The target is a YbjN domain-containing protein from Corynebacterium.

Target sequence: MTDTVTSPVAGPLEPLTQERLEAQLSGLNLQHFRNEEGLTVTAFPGMACFFEFAEIGCKITTRWLGLIESEEDTATVRLRANELNRFMPLVRTHPITRSDNSTIVLLEAPLFAPHGVTDGQLKAMLQFYFSTIHDLQRDLRKTLPHIADEMPPTGGSETTDADTTGTTEA

Starting nanobody (the binder), numbered sequentially along the chain like the target: QVQLAESGGGLVQPGGSLRLSCSASGGFDSIHIVGWYRQAPGKQRELVASIISGGHPYTNYADSVKGRFTISRDNVEKRVYLEMNNLKPEDTAVYYCNARGLSRNYWGQGTQVTVSS

Co-folded model of the target and the binder:
């Protein structure tokens, strides 16, 4: 029985590898590099994204780079993260409070592919994840505007970012 | 644990220049944003400039320093710099390097910058 799928995400199932993920990032025009631990890293204003591979897939972890150092801001972001996790369940907003009273916000999702993934599926999963973390960052910036004021702006790319030809190459 | 060390502070006349440097034990490979903050006596600590490492080096500057200060990262020397030009008395403060990795934040001990005739 040929189960012919004509959708744009169809194609052969191939193992999800770091090289295939990096090819997709390049196809999306995202600069990336491998850090000293061998993890693929990419970035957006206010976010650093890490891709850690295992046999059954890839864990994507994004550090929201807002600097949260007060109990009041910690309480605020924890309450909002709980609400976001109810609304946006496929990407977890994970606040972690450290012993120095700072709070780290991670945006986490797995890409499970124990039997492989097509190039179209991988592209679609990455596009969904990136769209979602941008929405989550927008919410976090509204939740903590004084912290957002200290972060790189996310808008206004037409004049300054379009002229940035010295972008770091992967 | 990462430890940060600042250098390059000092006494300078108005209109002068200084270059602050921040280094991290073990380098900056686990560090994704580095920022310079400053605190004058009796005032709250404020952002001066920040730079994201990894991919495009997005930067941000406080309005009071735009056009005068430049933040940069040197991956070969494993340092982050703050070039401060046209310094003014209101720039007098202790300047702190802050680094943010995946799961931790780090602060340096600070370096004094004094702008005085």
């Amino acid at each position: 029985m040929t189960d012919t799928v004509t959708s744009p995400v169809a194609g052969p199932l191939e193992p999800l590898t770091q090289e295939r993920l990096e090819a997709q990032l390049s196809g999306l025009n995202l600069q990336h590099f491998r850090n000293e631990e061998g993890l693929t890293v990419t970035a957006f204003p206010g976010m650093a994204c890490f891709f850690e591979f295992a046999e059954i897939g890839c864990k994507i972890t994004t550090r929201w780079l807002g600097l949260i150092e007060s109990e009041e801001d910690t309480a605020t972001v924890r309450l909002r993260a709980n609400e976001l996790n109810r609304f946006m369940p496929l990407v977890r907003t994970h606040p972690i409070t450290r012993s120095d009273n700072s709070t780290i916000v991670l945006l986490e999702a797995p890409l499970f592919a124990p039997h492989g993934v097509t190039d179209g599926q991988l592209k679609a999963m990455l596009q969904f994840y990136f769209s979602t973390i941008h929405d989550l960052q927008r919410d976090l910036r509204k939740t903590l505007p004084h912290i957002a004021d200290e972060m790189p702006p996310t808008g206004g790319s037409e004049t300054t970012d379009a002229d940035t030809t010295g972008t770091t190459e992967a | 644990q990462v430890q940060l060390a600042e250098s390059g502070g000092g006494l300078v006349q108005p209109g002068g220049s200084l270059r602050l440097s921040c280094s991290a034990s073990g380098g900056f490979d686990s560090i994704h944003i580095v920022g310079w903050y400053r605190q004058a006596p009796g005032k709250q600590r404020e952002l001066v400039a920040s730079i994201i490492s990894g991919g495009h080096p997005y930067t941000n500057y406080a309005d009071s320093v735009k056009g005068r200060f430049t933040i940069s990262r040197d991956n070969v020397e494993k340092r982050v710099y703050l070039e401060m030009n046209n310094l003014k008395p209101e720039d007098t403060a202790v300047y702190y390097c802050n680094a943010r990795g995946l799961s931790r934040n780090y602060w340096g001990q600070g370096t004094q910058v004094t702008v005085s005739s």

All structures and effects on binding are a computational model's estimates, not measurements.

## Step 1: I33M, H56T, N105Q

The starting design is the first reference. Its I33 (CDR1) rests on target L65, H56 (CDR2) grazes target Q31, and N105 (CDR3) hydrogen-bonds to target R63 and touches L67. Against the reference, these substitutions likely lose heavily on binding. The variant cannot be placed reliably, leaving the cause unresolved.

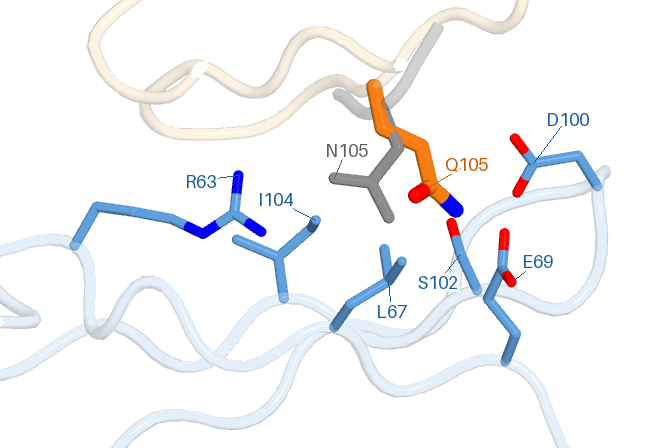
N105Q, overlaid on the earlier pose near target R63, L67 and E69, with the old side chain gray, the new orange and target residues blue. In every panel, a dashed line is a polar contact in that particular model; the text counts only contacts that most of the models share.

## Step 2: H32F

The binder is altered at H32 (CDR1), which lies against target A48 and F50. With phenylalanine there, its predicted grip is greatly loosened. No dependable pose emerges; the larger, nonpolar ring may fit poorly in this background.

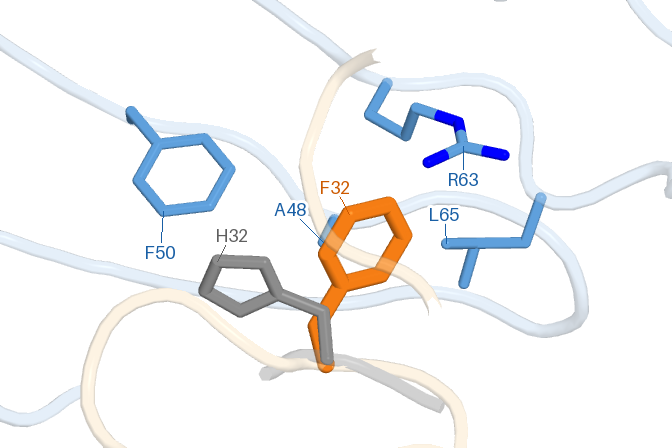
H32F, overlaid on the earlier pose near target A48 and F50.

## Step 3: P57T, S103Y, R104S

Binder P57 (CDR2) has no stable contact. In CDR3, the S103 backbone hydrogen-bonds to target R98, and R104 sits near that same positive residue. So edited, the binder is expected to bind more strongly, and it becomes the reference.

Y103 keeps the backbone bond and reaches target L106, S104 adds a backbone bond to target R63, and T57 barely participates. Binder S30 gains a bond to target E37, while N105 loses its earlier contacts. Reduced repulsion and added hydrophobic packing plausibly help, though neither is isolated.

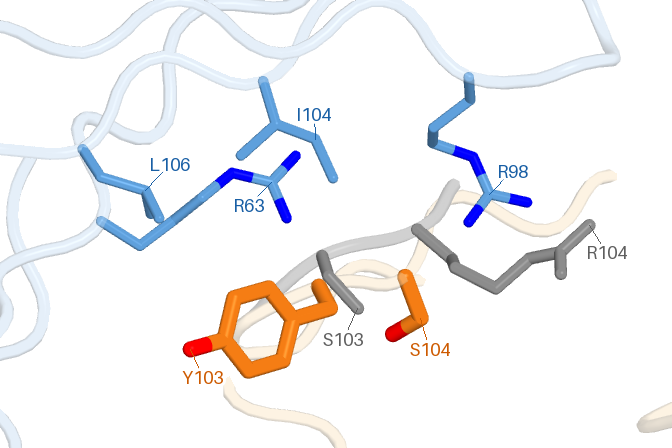
R104S and S103Y with target R63, R98 and L106.

## Step 4: S30N, H32F, H56R

Binder S30 hydrogen-bonds to target E37, H32 touches target F33, V41 and F50, and H56 meets target Q31 and A162. The substitutions likely tie with the reference on binding and are not retained.

In a shifted pose, N30 touches E37 without the bond, F32 contacts target A48, F50, R63 and L65, and R56 stays on Q31. Gains and losses may cancel. The effect of H32F appears to depend on the surrounding sequence.

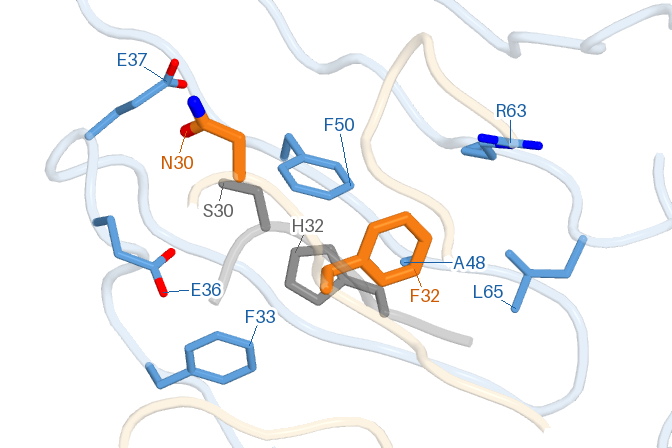
H32F and S30N with target E37, A48, F50 and L65.

## Step 5: S50W, I52L, Y103H

In CDR2, S50 skims target E150 and I52 packs against target L65 and P152; Y103 leans on target L106. The binder's modelled grip is loosened by these substitutions.

W50 takes over L65 and P152, L52 moves to target A43, and H103 loses L106. Binder G54 also loses its backbone bond to A43, suggesting that the bulky tryptophan may displace CDR2.

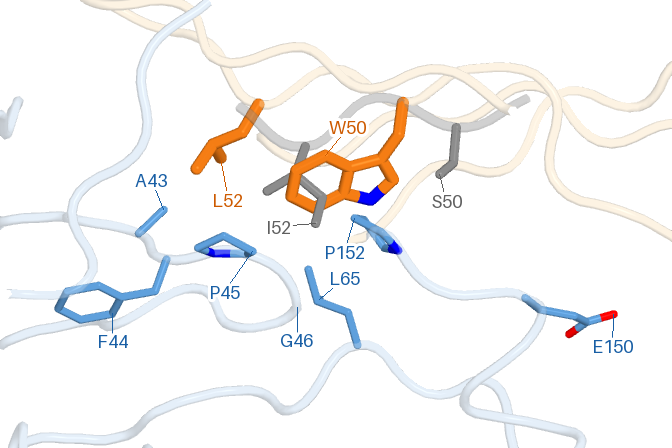
I52L and S50W with target A43, L65 and P152.

## Step 6: D29Y, Y103D, S104D

Binder D29 (CDR1) sits against the like-charged target E36, while Y103 and S104 make backbone bonds to target R98 and R63. With these substitutions, the binder is predicted to bind far less strongly.

No credible pose is found. Although the nearby arginines might seem to invite aspartates, losing the tyrosine's packing could outweigh any attraction.

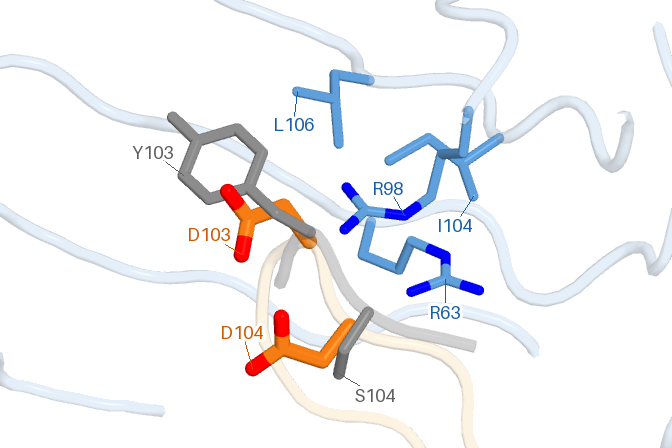
Y103D and S104D with target R63, R98 and L106.

## Step 7: S104G

Binder S104 engages target R63 through its backbone. Against the reference, glycine here likely loses by a wide margin.

The bond survives, but framework residues N60 and W107 lose a bond to target E150 and packing on target E69, respectively. Local contacts do not explain the loss; glycine may make CDR3 too flexible.

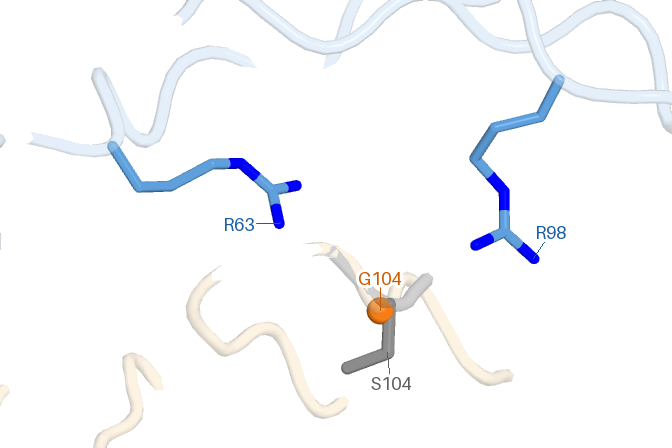
S104G with target R63 and R98.

## Step 8: D29S, S30N, H32N

In CDR1, D29 abuts target E36, S30 bonds to target E37, and H32 contacts target F33, V41 and F50. The binder's computed grip is tightened by these substitutions, making this the reference.

S29 now hydrogen-bonds to E36, N30 only brushes the target, and N32 touches target A48. Exchanging charge repulsion for a hydrogen bond is a plausible reason, but D29S is not tested alone.

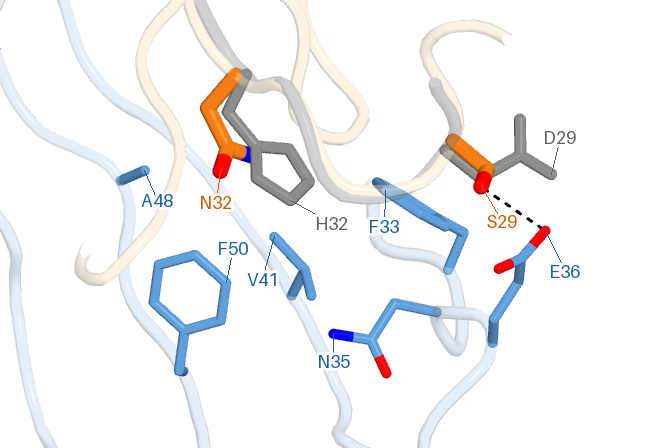
H32N and D29S with target E36, A48 and F50.

## Step 9: I52E, G54K, Y58P

In CDR2, I52 touches target L65 and P152, G54 and Y58 bond to the backbone of target A43, and Y58 covers target A43, F44 and P45. Thus edited, the binder is expected to bind much less strongly.

E52 and P58 make no lasting contact, and K54 meets target F33 instead. Charged residues probably suit this largely nonpolar patch poorly, and proline cannot replace the tyrosine's reach.

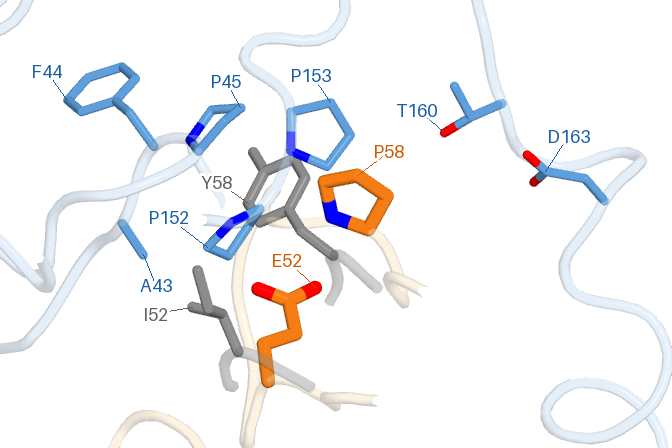
Y58P and I52E with target A43, F44, P45 and P152.

## Step 10: G54N, R100G, L102T

Binder G54 pairs with the backbone of target A43. In CDR3, R100 bonds to the backbone of target L65 and lies against R63 and L67, while L102 touches target F50 and T61. Against the reference, the variant likely loses badly on binding.

The pose shifts, G100 disengages, T102 keeps only T61, and both CDR2 bonds to A43 disappear. The shorter CDR3 side chains presumably leave hydrophobic surface uncovered.

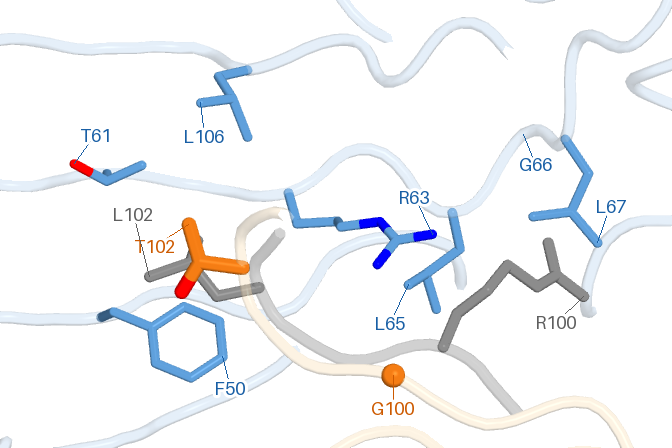
L102T and R100G with target F50, T61, L65 and L67.

## Step 11: I33Y

The binder is altered at I33, which rests on target L65. Tyrosine tightens its predicted grip, and the variant becomes the reference.

Y33 contacts the same leucine in a shifted pose. The ring may cover it better, although no new partner accounts for the gain.

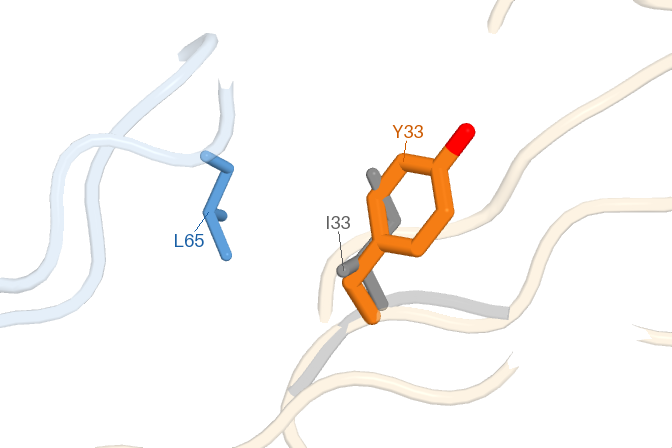
I33Y with target L65.

## Step 12: G55M

Binder G55 (CDR2) lightly brushes target Q31, H32 and F33. With methionine here, the binder is predicted to bind far less strongly.

M55 packs on Q31, but binder N32, L47 and I52 lose contacts with target A48, E150 and P45, respectively. The loop may need glycine's small size or backbone freedom.

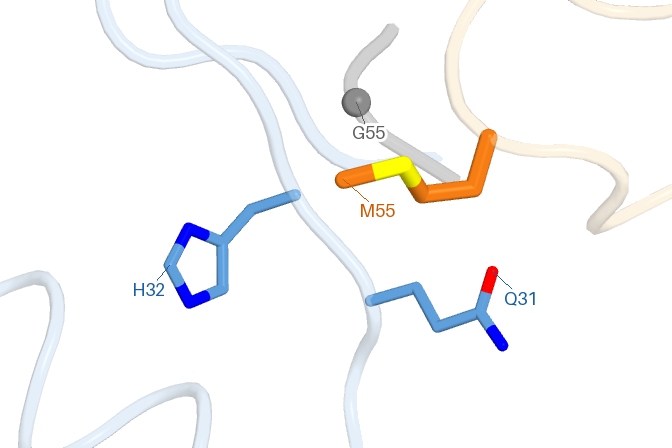
G55M near target Q31 and H32, with the old binder overlaid on the new pose.

## Step 13: S29T, N30Y, Y103G

Binder S29 bonds to target E36, N30 grazes target N35 to E37, and Y103 packs against target I104 and L106. These substitutions likely lose heavily to the reference on binding.

T29 preserves its bond and Y30 touches E37. G103 keeps the backbone bond to target R98 but forfeits the packing, which is probably the main cost.

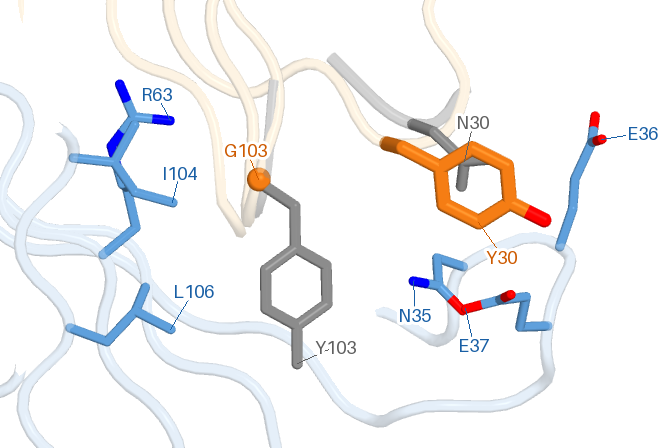
Y103G and N30Y with target E37, I104 and L106.

## Step 14: H56R

The binder is altered at H56, which lies against target Q31. Its modelled grip stays about as it was, and the reference stands.

R56 touches the same glutamine, so the added charge seems to bring little.

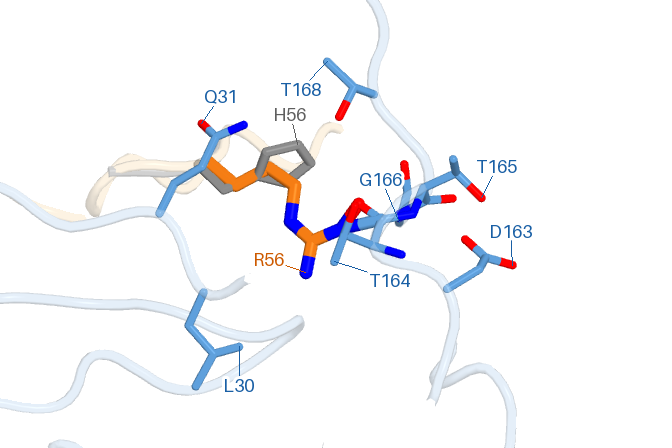
H56R with target L30 and Q31.

## Step 15: T59N, R100I, Y103M

Binder T59 (CDR2) lacks a stable contact, R100 bonds to the backbone of target L65 and touches L67, and Y103 engages target R98, I104 and L106. So edited, the binder is expected to bind much less strongly.

The pose shifts and N59 skims target E158. I100 packs on target R63 and L65, and M103 on I104 and L106, but both positions lose their hydrogen bonds. Packing alone may be insufficient, even with the repulsion between R100 and target R63 removed.

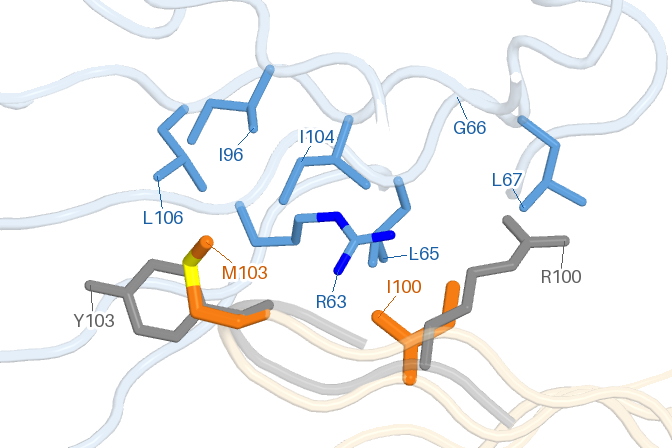
Y103M and R100I with target R63, L65, I104 and L106.

## Final design and target preferences

The best design, from step 11, carries D29S, S30N, H32N, I33Y, P57T, S103Y and R104S. It has a confidently modelled interface and is predicted to bind far more strongly than the start.

Final sequence: QVQLAESGGGLVQPGGSLRLSCSASGGFSNINYVGWYRQAPGKQRELVASIISGGHTYTNYADSVKGRFTISRDNVEKRVYLEMNNLKPEDTAVYYCNARGLYSNYWGQGTQVTVSS

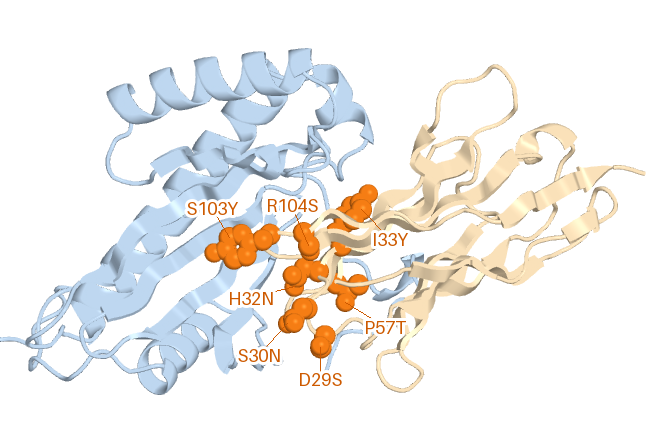
The final complex, with the target pale blue, the binder pale orange and side chains differing from the start as orange spheres.

The predictions favor hydrophobic cover for the target's nonpolar patches: binder Y33 and I52 on L65, Y58 on A43 to P45, L102 on F50, and Y103 on I104 and L106. Hydrogen bonds accompany this packing, from binder G54 and Y58 to target A43, R100 to target L65, and the CDR3 backbone to target R63 and R98. Framework residues R45 and W107 hold target E69.

Small, neutral polar side chains are favored at binder positions 29 and 104, while position 56 accepts histidine or arginine. The single substitutions argue against glycine at 104 and a bulky residue at 55. Less certainly, the combined ones argue against charge at 52 or 54 and against replacing Y58, R100, L102 or Y103.